# Editing an antibody Fv against plastocyanin

The target is chloroplastic plastocyanin from Tetradesmus obliquus.

Target sequence: ANVKLGADSGALVFEPATVTIKAGDSVTWTNNAGFPHNIVFDEDAVPAGVNADALSHDDYLNAPGESYTAKFDTAGEYGYFCEPHQGAGMVGKVIVQ

Starting Fv, numbered sequentially along each chain: VH: QVQLQESGPGLVKPSETLSLTCTVSGFISRGYSYHWVRQAPGKGLEWLGVIFKSGNTFYNTPFTSRLTISVDTSKNQFSLKLSSVTAADTAVYYCARQRYYELGHWGQGTLVTVSS VL: EIVLTQSPDFQSVTPKEKVTITCRASQSVEDSLHWYQQKPDQSPKLLIKHASTLDSGIPSRFSGSGSGTDFTLTINSLEAEDAATYYCQQTYDLPLTFGQGTKLEIK

Predicted complex (target, then binder):
């Protein structure tokens, strides 16, 4: 699955905000607009036993087209956000079935 | 119900470094961000910067050369150092916490006076 | 940097009157605009979050409206305890910024 960091309009969103994948699939986030961005998983919003630190990409993506890919093995819901744009409500979710 | 408490010296000499610590009564969490805001006597609120549990920071433009914010997750503290202070840095300093959108929790504030 | 300009800077008001304070952003902040009340020698207290949502425990005489660049804080039927300085703040983009403040005094 693929997620844009910032919409083409410049809106500070993950696009799409919610993706659904099967266990073992990956998600790729690609820097599009309104950067810098990152992808940080909230340890209170991931399935039990999942290491939010290991899934997170703390380093900023600063240039167009930079990307981060993560694999999701455990079924459940994974909440994440962009640190620079937390105050604008830039939040997303991965649903792993 | 989380509480934030600022601590540090109330008096700092010009050209020295102002150093403050904010203690969080709960845990430093990835889902929150941790901010410093100040208010000079009789003046408005001025945002200084933010730190995340990751150690990532963002500083307000006038302070980028003088300000360092750090976090110690083992002590549930985050700290501010402002170098080369002048009388213009005299202010009440607040720490605050954000989840999404607003700064919902504030410390009580601590006055720091820069004087010879 | 997003500049927030409040109006008025100061207002002296009679109890029970309706008070309106405005905040204008230099660019759209969508709904990421919040209002704080600050009494002397106290830390700021959140009143309105996300443009129009009352924070828990805030009296219903306070309300917020607006989106984009133009925002309003309204106090319907002012009480003496409402004498304070009011600040708007945006969290849409870093650096976070505050309006310059509006001081309300009771006649």
């Amino acid at each position: 699955a693929n997620v844009k960091l910032g919409a083409d309009s410049g809106a500070l969103v993950f696009e799409p905000a919610t993706v659904t994948i099967k266990a073992g699939d990956s998600v790729t986030w690609t820097n599009n607009a309104g950067f810098p961005h990152n992808i940080v998983f909230d340890e209170d919003a991931v399935p039990a036993g999942v290491n939010a630190d290991a899934l997170s990409h703390d380093d900023y993506l600063n240039a167009p087209g930079e990307s981060y890919t993560a694999k999701f093995d455990t079924a459940g819901e994974y909440g994440y956000f962009c640190e620079p744009h937390q105050g604008a409500g830039m939040v997303g979710k991965v649903i792993v079935q | 119900q989380v509480q934030l408490q600022e601590s540090g010296p109330g008096l700092v000499k010009p050209s020295e470094t102002l150093s403050l610590t904010c203690t969080v009564s709960g845990f430093i969490s990835r889902g929150y961000s941790y901010h410093w805001v100040r208010q000079a006597p009789g003046k408005g609120l001025e945002w200084l910067g933010v730190i995340f549990k990751s150690g990532n920071t963002f500083y307000n433009t006038p302070f980028t050369s003088r300000l360092t914010i750090s976090v110690d997750t083992s002590k549930n503290q985050f700290s501010l150092k402002l170098s080369s202070v002048t009388a213009a840095d005299t202010a009440v300093y607040y720490c605050a916490r954000q989840r999404y959108y607003e700064l919902g929790h504030w410390g009580q504030g601590t006055l720091v006076t820069v004087s010879s | 940097e997003i500049v927030l300009t409040q109006s008025p800077d100061f207002q002296s008001v009679t109890p029970k009157e309706k008070v309106t304070i405005t905040c204008r952003a230099s660019q759209s902040v969508e709904d990421s605009l919040h209002w704080y009340q600050q009494k002397p020698d106290q830390s700021p207290k959140l009143l309105i979050k996300h443009a129009s949502t009352l924070d828990s425990g805030i009296p219903s005489r306070f309300s917020g409206s607006g989106s984009g660049t133009d925002f309003t804080l309204t106090i319907n039927s002012l009480e003496a305890e409402d004498a304070a300085t009011y600040y708007c703040q945006q969290t849409y983009d870093l650096p976070l910024t505050f309006g310059q403040g509006t001081k309300l005094e009771i006649k």

Every structure and outcome here is a model's prediction, untested by experiment.

## Round 1: light T91Q

Q: Light Thr91 rests against target Gly87 and hydrogen-bonds to the target backbone at Gly87 and Ala88. What happens with glutamine?

A: The edit is predicted to be deleterious, so the starting design remains the parent. Light Gln91 still touches target Gly87 but loses those hydrogen bonds. Glutamine is probably too long for a site so near the target's backbone.

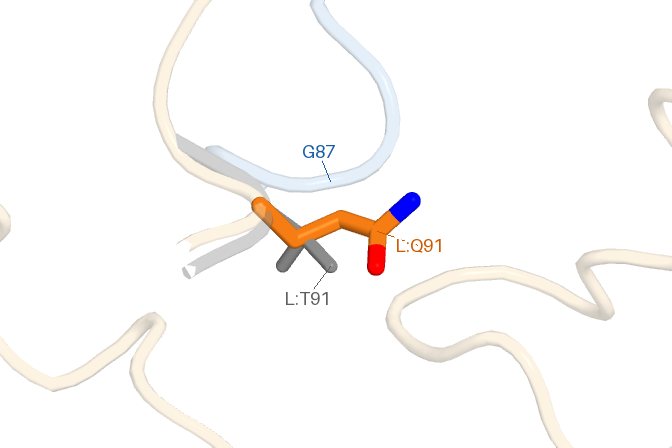
Light T91Q beside target Gly87, with the old side chain gray, the new one orange and the target blue. These views use one predicted model apiece and draw its polar contacts as dashes; the text counts only contacts that most of the models share.

## Round 2: heavy Q98F

Q: Heavy Gln98 only grazes target Gln86 and Gly87. How does phenylalanine compare?

A: It comes out ahead in the prediction and gives the new parent. The ring itself hardly meets the target, but heavy Tyr100 moves from target Phe81 and Val91 to Ala88 and Gly89. The benefit may be indirect, through reshaping of CDR-H3.

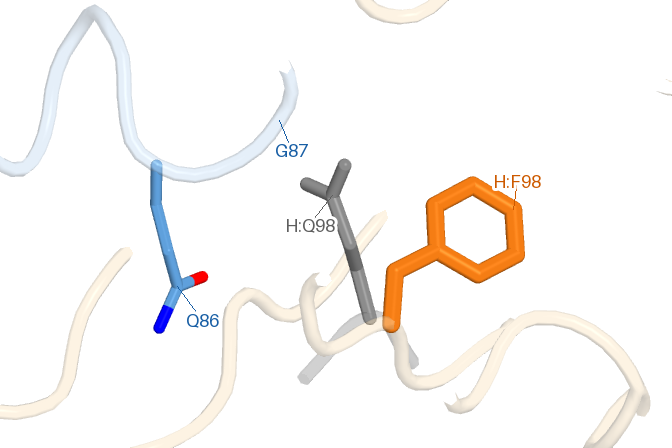
Heavy Q98F near target Gln86 and Gly87.

## Round 3: heavy I28A, R30S and N56I

Q: Heavy Ile28 brushes target Glu43, heavy Arg30 forms salt bridges with target Asp53 and Asp58, and heavy Asn56 hydrogen-bonds to target Glu83 and the Asp58 backbone. What if they become alanine, serine and isoleucine?

A: The variant scores far below the parent and is dropped. Heavy Ser30 bonds to target Asp42, while heavy Ile56 lies against target Asp59 and Tyr60. Depriving the acidic patch of charged and polar partners is the likely cost, though no edit is isolated.

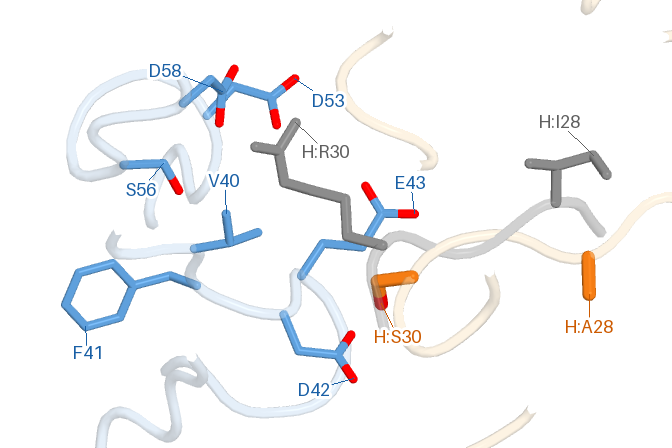
Heavy R30S and I28A with target Asp42, Glu43, Asp53 and Asp58.

## Round 4: heavy K53R, Y100F and G104F; light S32N

Q: Heavy Lys53 pairs with target Glu43, heavy Tyr100 covers target Gly87 to Gly89, and heavy Gly104 has no lasting contact. Light Ser32 bonds to the target's Gly87 backbone. What do these edits do together?

A: They are expected to enhance affinity, and all are carried forward. Heavy Arg53 switches to target Asp53, heavy Phe100 covers the same stretch, and light Asn32 leans on target Ala88. Heavy Phe104 stays off the target, while heavy Phe98 now settles onto target Gln86 and Gly87. Closer packing may contribute, but the credit belongs to the set.

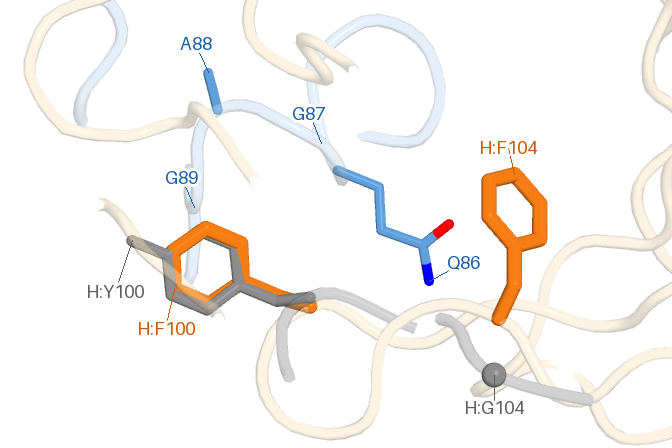
Heavy Y100F and G104F with target Gln86 through Gly89.

## Round 5: heavy R99K and L103G; light T53E

Q: Heavy Arg99 makes a salt bridge with target Asp42, while heavy Leu103 and light Thr53 have no regular target partner. How do lysine, glycine and glutamate fare?

A: This set is predicted to be slightly beneficial and becomes the parent. Heavy Lys99 keeps the bridge, and the other edited residues remain out of contact. Heavy Arg30 gains packing against target Asp53, as does heavy Phe52 against target Phe81. The edited residues' own contacts do not explain the gain.

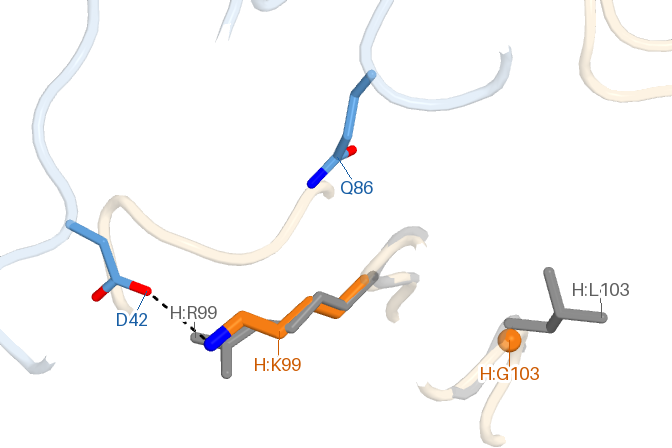
Heavy R99K and L103G with target Asp42 and Gln86.

## Round 6: heavy F52Y

Q: Heavy Phe52 lies against target Phe81 and Glu83. What does adding a hydroxyl do?

A: The edit is predicted to be neutral and is not kept. Heavy Tyr52 bonds to the target's Glu83 backbone but leaves Phe81, and heavy Gly31 and Ser33 lose their bonds to target Gln86. Gains and losses plausibly cancel.

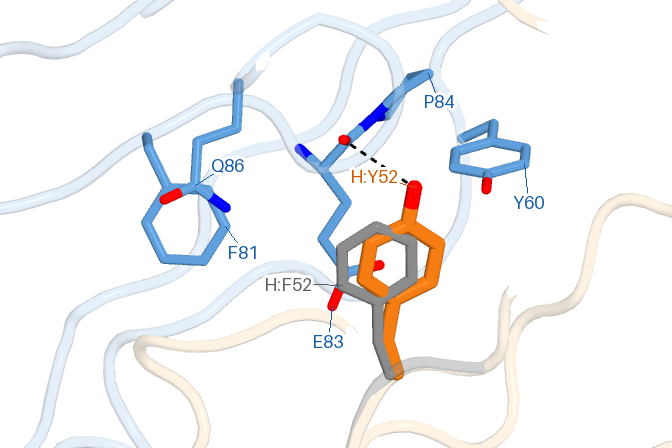
Heavy F52Y among target Phe81, Glu83 and Gln86.

## Round 7: heavy F100Y and Y101E; light S52T

Q: Heavy Phe100 covers target Gly87 to Gly89, heavy Tyr101 skims target Val91, and light Ser52 has no stable contact. What follows from tyrosine, glutamate and threonine?

A: The variant scores about level with the parent, which stays. Heavy Tyr100 covers the same stretch, while heavy Glu101 and light Thr52 find no partner. Some contacts elsewhere lapse, including the bond from light Thr91 to target Ala88. The ring at heavy 101 seems dispensable here.

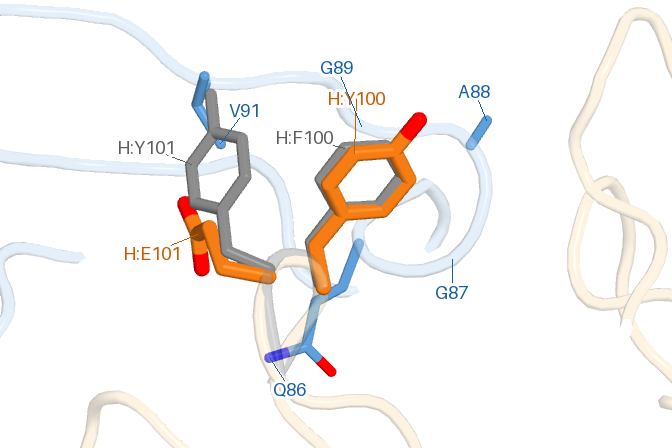
Heavy F100Y and Y101E with target Gln86 through Gly89 and Val91.

## Round 8: heavy F52N, R53N and N56L; light L94F

Q: Heavy Phe52, Arg53 and Asn56 together engage target Asp53, Asp58, Tyr60, Phe81 and Glu83, and light Leu94 meets target Pro84. What if all four change?

A: The design underperforms by a wide margin in silico and is discarded. The pose shifts: heavy Asn52 bonds to the target's Glu83 backbone, heavy Leu56 meets target Tyr60 and Pro84, and light Phe94 reaches target Leu12, His85, Gly87 and Ala88. The new packing apparently cannot replace the salt bridge lost at heavy 53 and the hydrogen bonds lost at heavy 56.

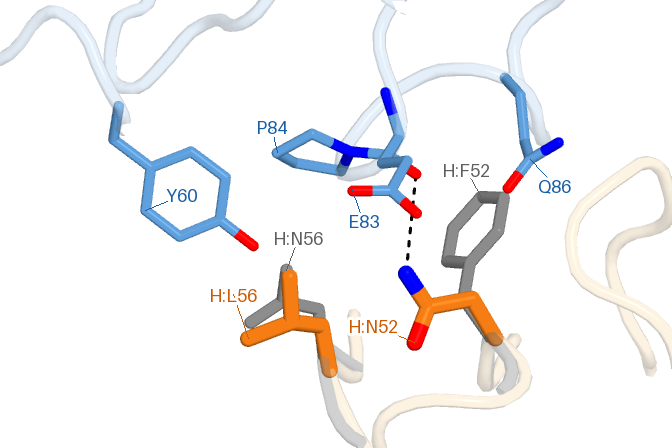
Heavy N56L and F52N near target Tyr60, Glu83 and Pro84, with the old binder laid onto the new pose.

## Round 9: heavy K99R and F100Y; light N32S and L96W

Q: Heavy Lys99 pairs with target Asp42, and heavy Phe100 and light Asn32 both touch target Ala88. What if these revert while light Leu96, which lacks a steady contact, becomes tryptophan?

A: Expected affinity is about unchanged, so the parent stands. Heavy Arg99 bridges target Asp42 and Asp44, and heavy Tyr100 lies on target Gly89 and Val91. Light Ser32 bonds to target Gly87, which light Trp96 also touches. These positions appear to accept several arrangements.

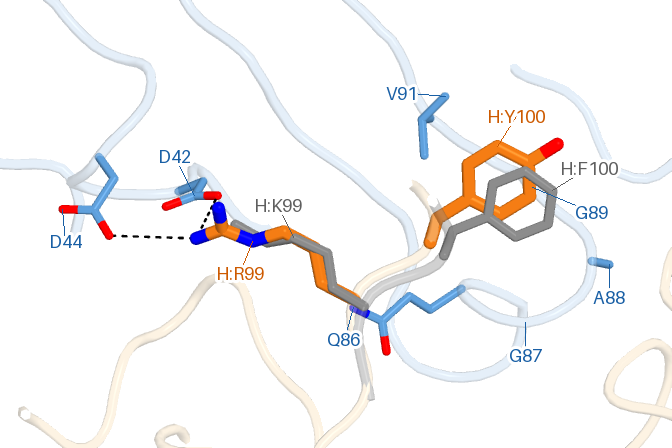
Heavy F100Y and K99R with target Asp42, Asp44, Gly89 and Val91.

## Round 10: heavy S33G and Y101E; light D31K

Q: Heavy Ser33 hydrogen-bonds to target Gln86, heavy Tyr101 grazes target Val91, and light Asp31 has no lasting contact. How do glycine, glutamate and lysine compare?

A: They come out about even in the prediction and are not adopted. Heavy Gly33 loses the bond, heavy Glu101 remains marginal, and light Lys31 engages nothing. The bridge from heavy Arg53 to target Asp53 also disappears, suggesting that neither lost interaction is essential.

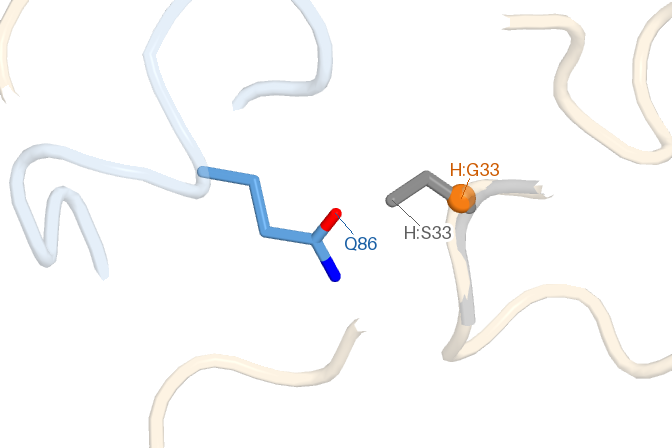
Heavy S33G beside target Gln86.

## Round 11: heavy S29K, F52R and S54T

Q: Heavy Ser29 skims target Asp42 to Asp44, and heavy Phe52 rests on target Phe81 and Glu83. Heavy Ser54 touches target Asp58 and bonds to Glu83. What do two positive charges and a threonine bring?

A: They are expected to reduce affinity, and the parent is retained. Heavy Lys29 pairs with target Asp44, and heavy Arg52 bonds to target Gln86 and the Glu83 backbone but leaves Phe81. Heavy Thr54 loses serine's hydrogen bond. Complementary charge may not make up for a poorer local fit.

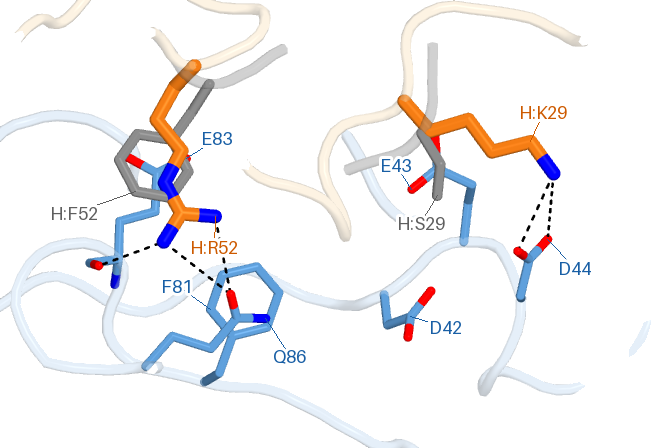
Heavy F52R and S29K with target Asp44, Phe81, Glu83 and Gln86.

## Round 12: heavy F52D

Q: Suppose heavy Phe52, lying against target Phe81 and Glu83, becomes aspartate with no other edit. What then?

A: This is predicted to be strongly deleterious and is rejected. Heavy Asp52 loses target Phe81 and puts a negative charge beside target Glu83, while heavy Arg30 slips off target Val40 and Glu43. Repulsion, together with loss of the ring, is the likely cause.

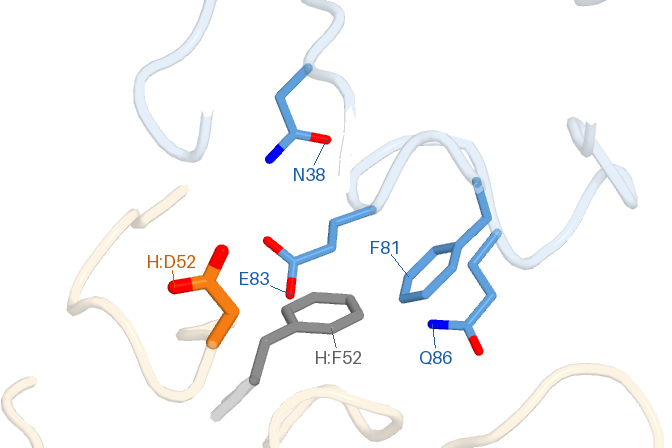
Heavy F52D among target Asn38, Phe81, Glu83 and Gln86.

## Round 13: heavy R30Y and N56Y; light N32F

Q: Heavy Arg30 bridges target Asp53 and Asp58, heavy Asn56 bonds to target Asp58 and Glu83, and light Asn32 touches target Ala88. How do aromatic rings fare in their places?

A: They come out far behind in the prediction, leaving the parent in place. Heavy Tyr30 hydrogen-bonds to target Asp53 but forms no salt bridge. Heavy Tyr56 meets target Tyr60 and Pro84 without asparagine's bonds, and light Phe32 stays on target Ala88. Bulky neutral rings probably suit the acidic patch poorly.

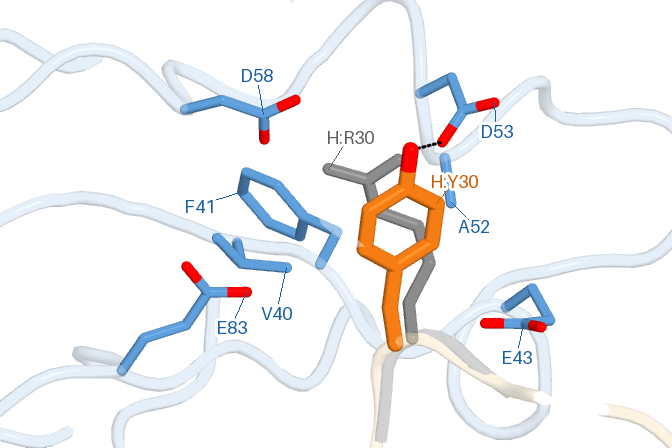
Heavy R30Y with target Val40, Glu43, Asp53 and Asp58.

## Round 14: heavy F98Q, F100Y and G103L

Q: Heavy Phe98 and Phe100 together cover target Gln86 to Gly89, while heavy Gly103 has no stable contact. What happens when all three revert?

A: The variant scores far below the parent and is set aside. Heavy Gln98 bonds through its backbone to target Gln86, heavy Tyr100 swings to target Phe81, Gln86 and Val91, and heavy Arg30 loses contact with target Glu43. Rounds 2, 7 and 9 point toward F98Q more than F100Y, though G103L may contribute.

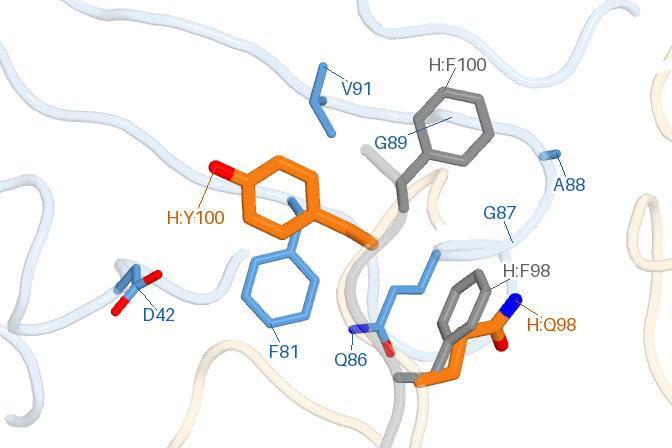
Heavy F100Y and F98Q with target Phe81, Gln86 through Gly89 and Val91.

## Round 15: heavy G31Y, S33T, N56Y and F98H

Q: Heavy Gly31, Ser33 and Phe98 all engage target Gln86, and heavy Asn56 contacts target Asp58, Tyr60 and Glu83. What comes of replacing them together?

A: The set is expected to reduce affinity sharply and is not kept. The model cannot place this binder reliably, so contacts offer no explanation. Crowding around target Gln86 is only a guess.

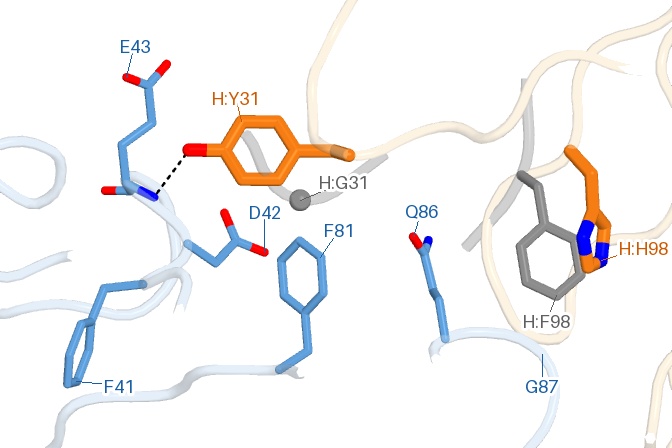
Heavy G31Y and F98H with target Asp42, Phe81, Gln86 and Gly87.

## Round 16: heavy R30Y and G31N; light N32L

Q: Heavy Arg30 pairs with target Asp53 and Asp58, the heavy Gly31 backbone bonds to target Gln86, and light Asn32 meets target Ala88. What about tyrosine, asparagine and leucine?

A: In silico, this design greatly underperforms the parent, which stays. Heavy Tyr30 lies on target Val40, Asp42 and Phe81, and its backbone bonds to target Gln86, which heavy Asn31 only brushes. Light Leu32 still touches target Ala88. Lost salt bridges are again a plausible cause.

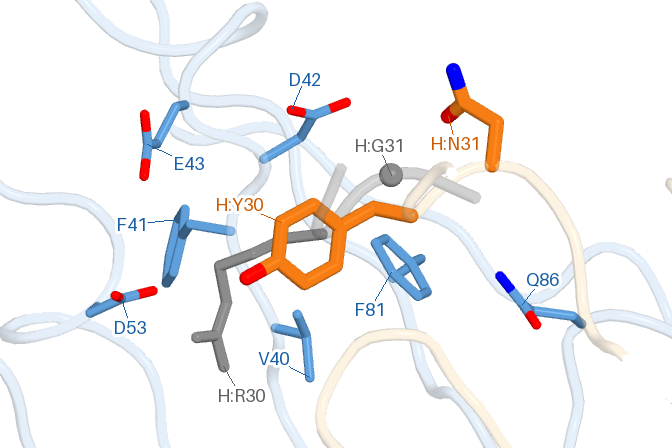
Heavy R30Y and G31N with target Val40, Asp42, Asp53, Phe81 and Gln86.

## The final design

The best design comes from round 5 and scores far above the start in the prediction. It carries heavy K53R, Q98F, R99K, Y100F, L103G and G104F, with light S32N and T53E.

Final sequence: VH: QVQLQESGPGLVKPSETLSLTCTVSGFISRGYSYHWVRQAPGKGLEWLGVIFRSGNTFYNTPFTSRLTISVDTSKNQFSLKLSSVTAADTAVYYCARFKFYEGFHWGQGTLVTVSS VL: EIVLTQSPDFQSVTPKEKVTITCRASQSVEDNLHWYQQKPDQSPKLLIKHASELDSGIPSRFSGSGSGTDFTLTINSLEAEDAATYYCQQTYDLPLTFGQGTKLEIK

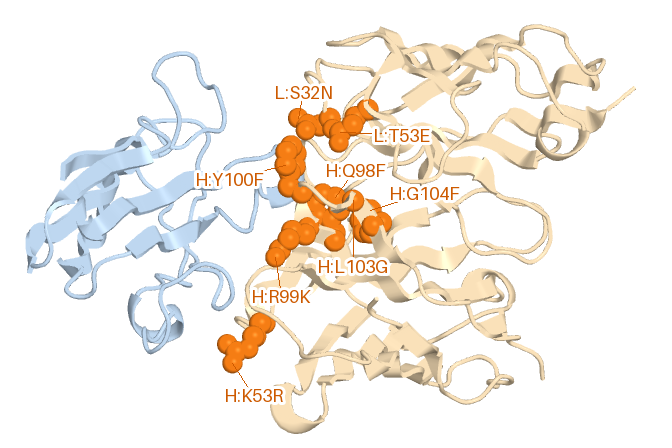
The final complex, with the target pale blue, the binder pale orange and side chains that differ from the start as orange spheres.

## What this target wants from a binder

Against the target's acidic surface, the predictions favor well-placed positive and polar groups: heavy Arg30 for target Asp53 and Asp58, lysine or arginine at heavy 99 for target Asp42, and small hydrogen-bonding residues, heavy Ser54 and Asn56, for target Glu83. Every variant replacing heavy Arg30 or Asn56 falls far behind, although neither is edited alone. Heavy 52 suits an aromatic ring, either phenylalanine or tyrosine.

Along target Gln86 to Gly89, where small residues leave the backbone exposed, the predictions favor phenylalanine at heavy 98 and the short, polar threonine at light 91, each supported by a single edit. Heavy 100 appears to accept phenylalanine or tyrosine, and heavy Gly31 supplies a backbone bond to target Gln86.

The predictions disfavor aspartate beside target Glu83, glutamine at light 91, and sets of edits that trade the acidic patch's salt bridges and hydrogen bonds for hydrophobic bulk.